The target was an Archease domain-containing protein from a candidate division Zixibacteria bacterium, possibly a single domain of it: MPFKLTDAHTSGDIGLTATGRDLAELFVDSALGLTSIMVESGGLSERRQIPIALEAETLEKLYLHWLSEIIYLKDAESFLLRGCEIRIFQTEKAILKGVLRGDTIDRQHHILKADVKAVTYYKFRLEQVGEVWQGEVVFDL

The starting binder was a nanobody: QVQLQESGGGLVQPGGSLRLSCAASGSIFSIYSMGWYRQPPGKQREWVATIFSDGDTYYADSVKGRFAISRDNAKNTVYLQMNDLKPEDTAVYYCNARRYGGNSWGQGTQVTVSS

Co-folded model of the target and the binder:
């Protein structure tokens, strides 16, 4: 499975683990996992498009910024992610560029679930084990 | 801290062309991702095109193949060449300068495509 939801040890929080054969796949699967916490994804269109560019000093920080940006767009732009096309580069810095596709929140047609407030540092990790990328994150609800 | 001023809007017939310009001042222009957004009458603002600081360009599906974004770092200016214009392209067009942690917006320029 590309991602898995887990119970967090703290009350009200939800954990996510994800895998990918490359960084882009891991990032996408993690983001779709986050969307699934917040809404039934099958009701979302891809009509709305948002460009994205992020950079960070490390890949792990980029992963944090990535998930935080998705939460930010939900809060600030009423945007729910359905899919995306991204590329990730590592030079002196870790860089992500691409296009997000999704929908504006519509309470009459979308089945909303939990409200995710933030990414936490609890058990937060991004690592490569063999040829597989793994990510773990706990979200604050 | 970057200030943006759009120009080049106007009234044009379907199938026509316009070129929008956005002059930037204040901060170092070359580090920003520059973009165009539009707000059609009675609708939410929507993304049109982006040119990243490294020159990569991305377009919304609705304008791909008809619009071209470019930048001239020496003139601190970003352009949007709009070809084969359609009535649904009618909107106020906004220039945007973006970097991590902030957005700057111009005041907008009206584009009207009408027969």
């Amino acid at each position: 499975m590309p991602f898995k939801l887990t119970d967090a040890h703290t009350s009200g929080d939800i954990g996510l683990t994800a895998t990918g054969r490359d960084l882009a796949e891991l990032f996408v699967d993690s983001a779709l996992g986050l969307t699934s916490i917040m809404v039934e994804s099958g009701g979302l269109s891809e009509r709305r498009q948002i460009p994205i560019a992020l950079e960070a000093e490390t890949l792990e920080k980029l992963y944090l910024h990535w998930l935080s940006e998705i939460i930010y767009l939900k809060d600030a732009e009423s945007f729910l992610l359905r899919g995306c096309e991204i590329r990730i580069f590592q030079t002196e810095k870790a860089i992500l560029k691409g296009v997000l596709r999704g929908d504006t929140i519509d309470r009459q047609h979308h089945i909303l679930k939990a409200d995710v407030k933030a990414v936490t540092y609890y058990k937060f990790r991004l690592e490569q084990v063999g040829e597989v990328w793994q990510g773990e994150v706990v979200f604050d609800l | 801290q970057v200030q943006l001023q759009e120009s080049g809007g106007g009234l044009v017939q379907p199938g026509g062309s316009l070129r929008l310009s956005c002059a930037a001042s204040g901060s170092i222009f070359s580090i920003y991702s520059m973009g165009w957004y539009r707000q059609p009458p009675g609708k939410q603002r929507e993304w049109v095109a982006t040119i990243f600081s490294d020159g990569d360009t991305y377009y919304a599906d609705s304008v791909k193949g008809r619009f071209a974004i470019s930048r001239d770092n020496a003139k601190n200016t970003v352009y949007l060449q709009m070809n084969d214009l359609k009535p649904e392209d009618t909107a106020v067009y906004y220039c945007n300068a973006r970097r991590y942690g902030g957005n700057s917006w111009g005041q907008g320029t009206q584009v009207t495509v009408s027969s």

The site combined strands, including target residues Q49 to L54, R87 and K97 to V99, with a helical stretch from H65 to E77. Initially, the binder's framework W47 lay against target Q49, P51 and V99, while its D61 hydrogen-bonded to Q49 and formed a salt bridge with target R101. From CDR2, F52 and Y58 rested on the strands, and D54 and D56 paired with target K97. Numbering is sequential along each chain and follows no antibody scheme. Every structure and binding outcome here was computed, not measured.

The first step changed I to D at position 28, in CDR1, and Y to I at position 58. I28 had no lasting target contact, while Y58 lay against target G98 and V99. Predicted affinity was higher, and both swaps were kept. D28 stayed clear of the target, I58 touched target P51 and V99, and binder F52 lost target I52. A branched aliphatic side chain may have suited that nonpolar patch, though neither swap was tested alone.

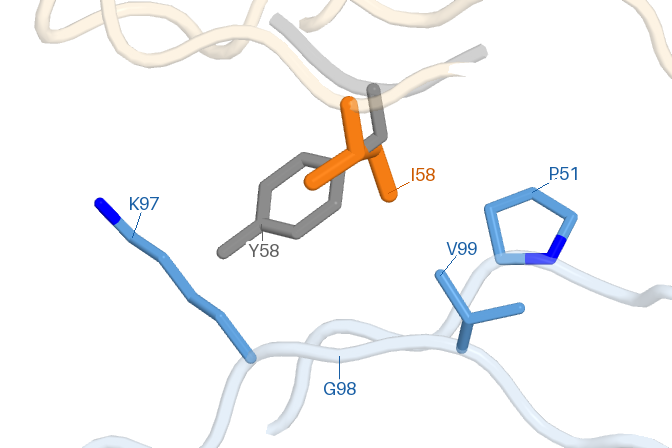
Y to I at position 58 beside target P51, K97, G98 and V99, with the old side chain gray, the new one orange and target residues blue. Each close-up shows one of several predicted models, with close polar atoms joined by dashes; the discussion ignores those that don't recur across predictions.

Next came F to P at position 52, where the ring had rested on target A53 and K97. This was predicted to be severely damaging and was dropped. P52 made no stable contact. Proline probably could not cover the same surface, and it may also have strained the loop.

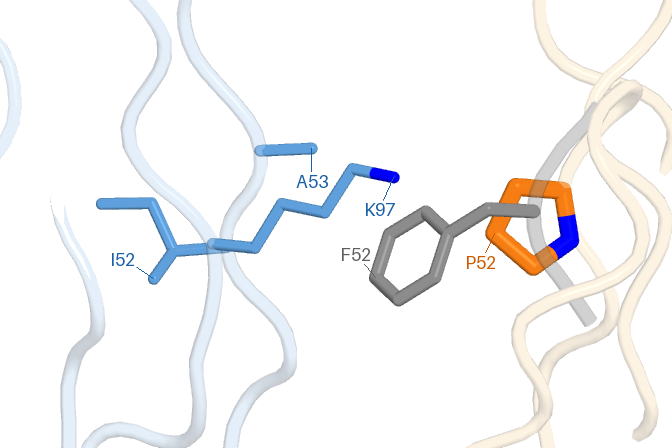
F to P at position 52, with target I52, A53 and K97.

D to N at position 56 altered a residue that by then formed salt bridges with target R87 and K97. Predicted affinity was far lower, so D56 stayed. N56 only grazed those residues. Since asparagine is about the size of aspartate, the lost negative charge was the likely cause.

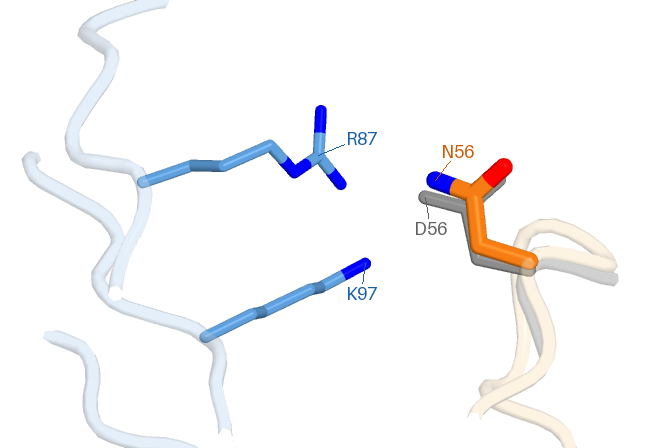
D to N at position 56, with target R87 and K97.

Y to M at position 59 replaced a CDR2 residue that only brushed target Q49. The swap was predicted to be tolerated but brought no gain and was not kept. M59 had no persistent contact, suggesting that this position contributed little.

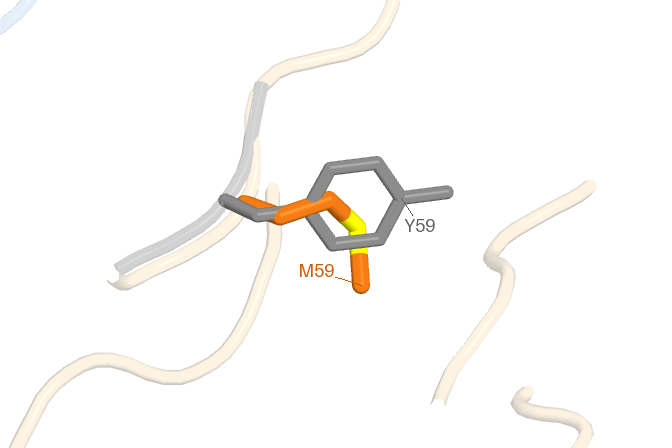
Y to M at position 59, with no target residue near enough to draw.

In CDR3, N to S at position 103 changed a residue with no regular target contact. This was predicted to be advantageous and joined the best design so far. S103 hydrogen-bonded to target E77, and the binder shifted. Its R98 now paired with E77, its Y100 reached target L54, and its T50 met target P51. Meanwhile, binder I58 left P51 and V99, and D61 lost its backbone hydrogen bond to Q49. The small hydroxyl side chain may have let CDR3 settle against the helix.

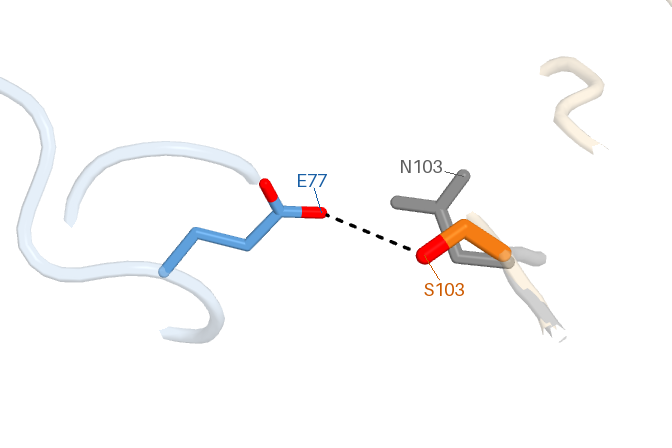
N to S at position 103 near target E77, with the old binder laid onto the new pose.

The following step made F to W at position 52, whose ring still lay on target A53 and K97. It was expected to help and was carried forward. W52 kept those contacts, added target I52 and hydrogen-bonded to its backbone. The broader ring and its NH donor plausibly suited the exposed strand edge.

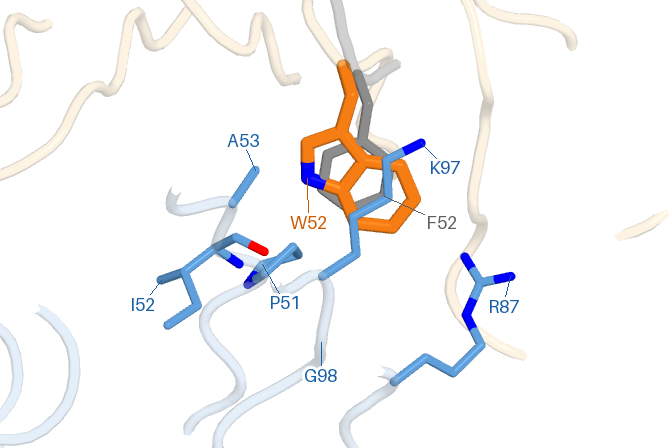
F to W at position 52, with target P51, I52, A53, R87, K97 and G98.

G to M at position 101 came with G to W at position 102. G101 had made a backbone hydrogen bond to target E69, and G102 had skimmed target Y72. Together they were expected to hurt, and both were discarded. M101 lay against Y72 without the E69 bond, W102 found no stable partner, and binder Y100 lost E69. Replacing both glycines with bulky residues may have distorted the loop.

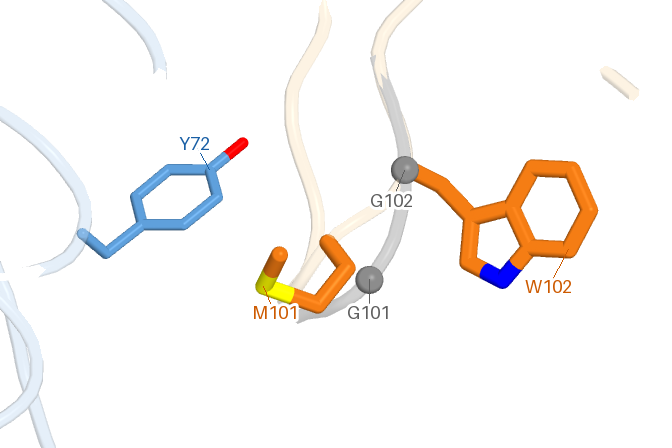
G to M at position 101 and G to W at position 102 near target Y72, with the old binder laid onto the new pose.

One step combined W to Y at position 52, D to E at position 56 and G to S at position 102. W52 had touched target I52, A53 and K97, D56 had paired with R87 and K97, and G102 had grazed Y72. Predicted affinity was higher, and all three were adopted. Y52 retained A53 and K97 but lost I52, including the hydrogen bond. E56 kept the salt bridges, S102 still grazed Y72, and binder I58 regained target P51. Glutamate's longer reach may have helped, but no swap could be credited individually.

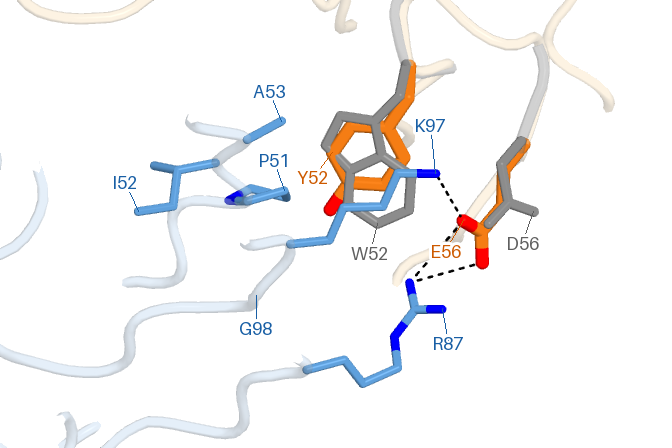
W to Y at position 52 and D to E at position 56, with target P51, I52, A53, R87, K97 and G98.

R to E at position 98 was then paired with G to H at position 101. R98 had lain on target I50 and formed a salt bridge with E77, while G101's backbone bonded to E69. The pair was predicted to be highly damaging and was rejected. E98 made no lasting contact, although H101 hydrogen-bonded to E69 and touched Y72. The binder moved, gaining contacts at target G98 and V99 but losing others at P51 and L54. An acid near E77 was probably repelled, though histidine may have shared the blame.

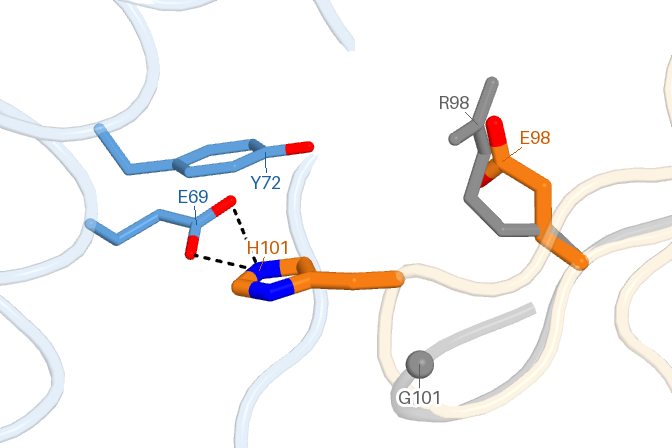
R to E at position 98 and G to H at position 101 near target E69 and Y72, with the old binder laid onto the new pose.

Y to F at position 52 and S to D at position 102 followed. Y52 had covered target A53 and K97, and S102 had lightly touched Y72. Predicted affinity was essentially unchanged, and the best design so far stood. The new residues made the same contacts, suggesting that the tyrosine hydroxyl was dispensable.

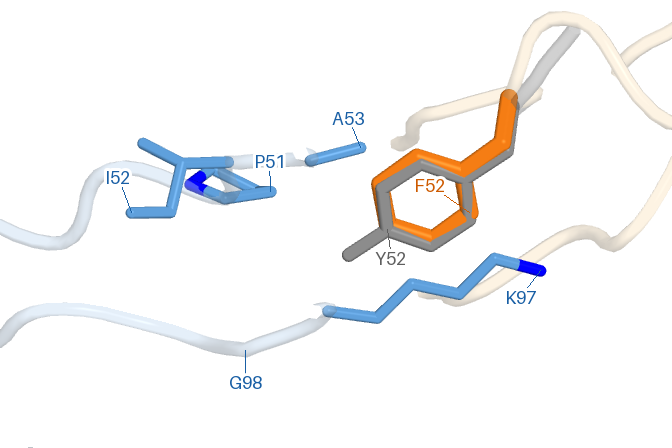
Y to F at position 52, with target P51, I52, A53, K97 and G98.

Another step brought S to A at position 33, T to I at position 50 and S to F at position 103. S33, in CDR1, had brushed target A53, and T50 had rested on P51. S103 had lain against target Y72, with a backbone hydrogen bond to it, and also bonded to E77. The set was expected to hurt and was left out. A33 and I50 kept their predecessors' contacts. F103 spread over target I50, Y72, L73 and E77, keeping the backbone bond but losing the E77 hydrogen bond. Binder R98 left target I50 and E77 for E69 and the P51 backbone, and binder I58 lost P51. The ring may have displaced the arginine, though the other swaps could have contributed.

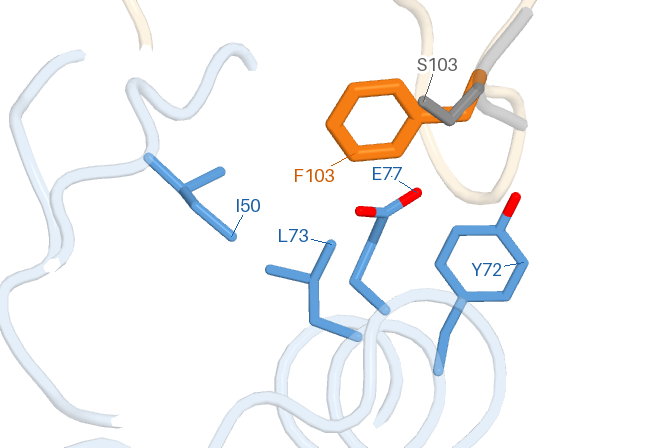
S to F at position 103, with target I50, Y72, L73 and E77.

T to W at position 50 enlarged a residue resting on target P51. Predicted affinity was lower, so threonine remained. W50 also touched P51, and the contacts did not explain the loss.

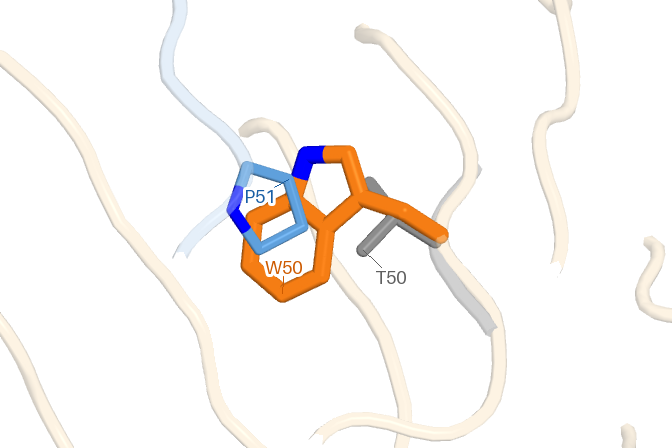
T to W at position 50, with target P51.

R to Y at position 98 changed the residue lying on target I50 and pairing with E77. It was predicted to be very damaging and was not retained. Y98 hydrogen-bonded to target E69 and the binder shifted, with its Y100 losing target S68 and E69 and its T50 losing P51. New framework contacts with target Q49, V99 and T104 apparently did not compensate. Like the glutamate result, this pointed to a need for positive charge near E77.

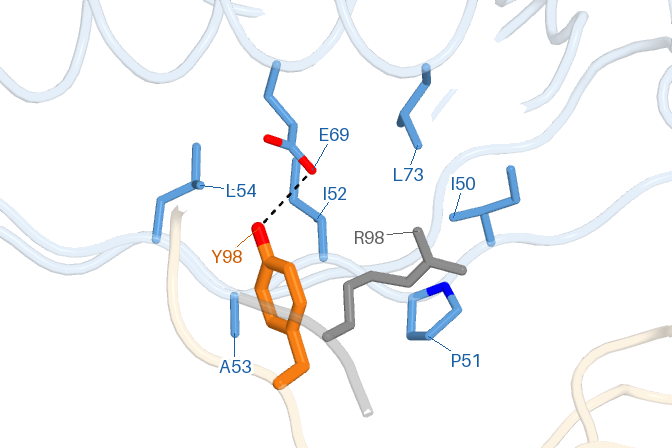
R to Y at position 98, with target I50, P51, I52, A53, L54, E69 and L73.

Next door, R to Y at position 99 replaced a residue that only skimmed target E69. This was predicted to be tolerated, with no benefit, and R99 stayed. Y99 brushed target E55 and E69, so this position seemed peripheral.

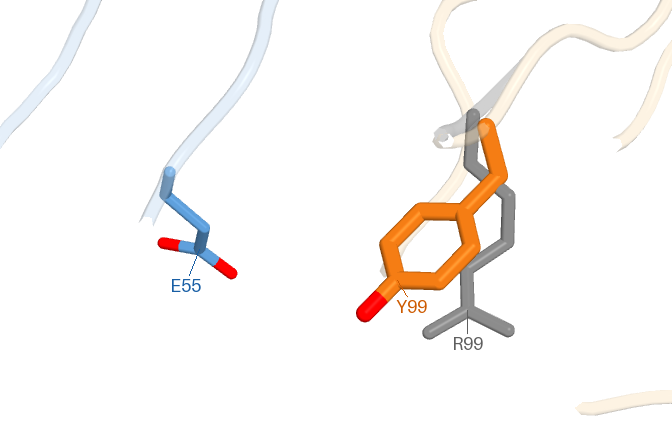
R to Y at position 99, with target E55.

Y to E at position 52, Y to K at position 100 and G to R at position 101 were made together. Y52 had covered target A53 and K97, Y100 had lain across L54, H65, S68 and E69, and G101's backbone had bonded to E69. Predicted affinity was much lower, and none was kept. E52 only grazed A53 and K100 had no stable contact, although R101 paired with E69 and touched Y72. The binder shifted, gaining framework contacts with target Q49 and V99 while losing others at I50 and P51. Removing both rings probably cost more than the new salt bridge returned.

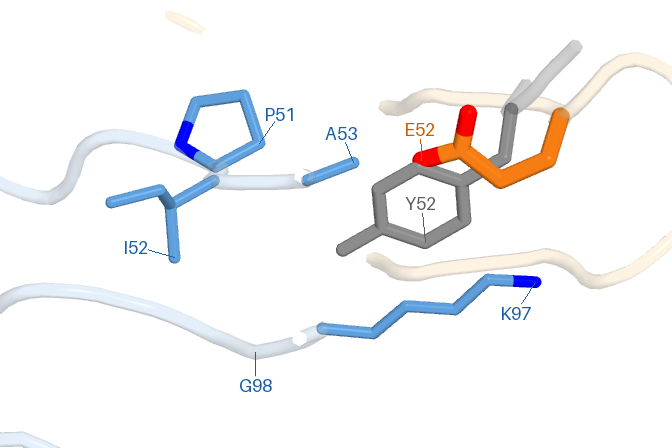
Y to E at position 52, with target P51, I52, A53, K97 and G98.

The best design overall carried D28, Y52, E56, I58, S102 and S103. Its modelled interface was confident, and its predicted affinity was far higher than the starting nanobody's: QVQLQESGGGLVQPGGSLRLSCAASGSDFSIYSMGWYRQPPGKQREWVATIYSDGETIYADSVKGRFAISRDNAKNTVYLQMNDLKPEDTAVYYCNARRYGSSSWGQGTQVTVSS

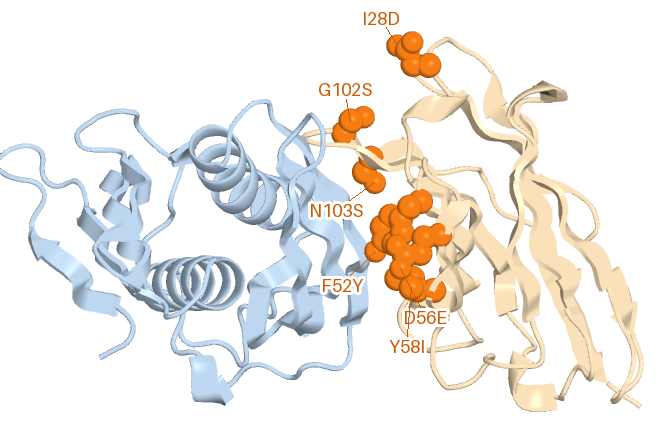
The final complex, with the target pale blue, the binder pale orange and side chains that differ from the start as orange spheres.

On the strands, the predictions favored an aromatic ring at binder position 52 over target A53 and K97, and an acid at 56 facing R87 and K97, supported by D54. Binder W47, T50 and I58 surrounded target P51, where tryptophan at 50 was expected to hurt. At the helix, they favored arginine at 98 and serine at 103, both engaging target E77. Binder Y100, across target L54, H65, S68 and E69, and glycine at 101 also looked worth keeping, although they were changed only in combinations. Positions 59 and 99 appeared permissive, as did 102 for small residues. The predictions argued against removing the ring at 52, neutralizing 56, taking the positive charge from 98, or crowding positions 101 to 103 with bulky side chains.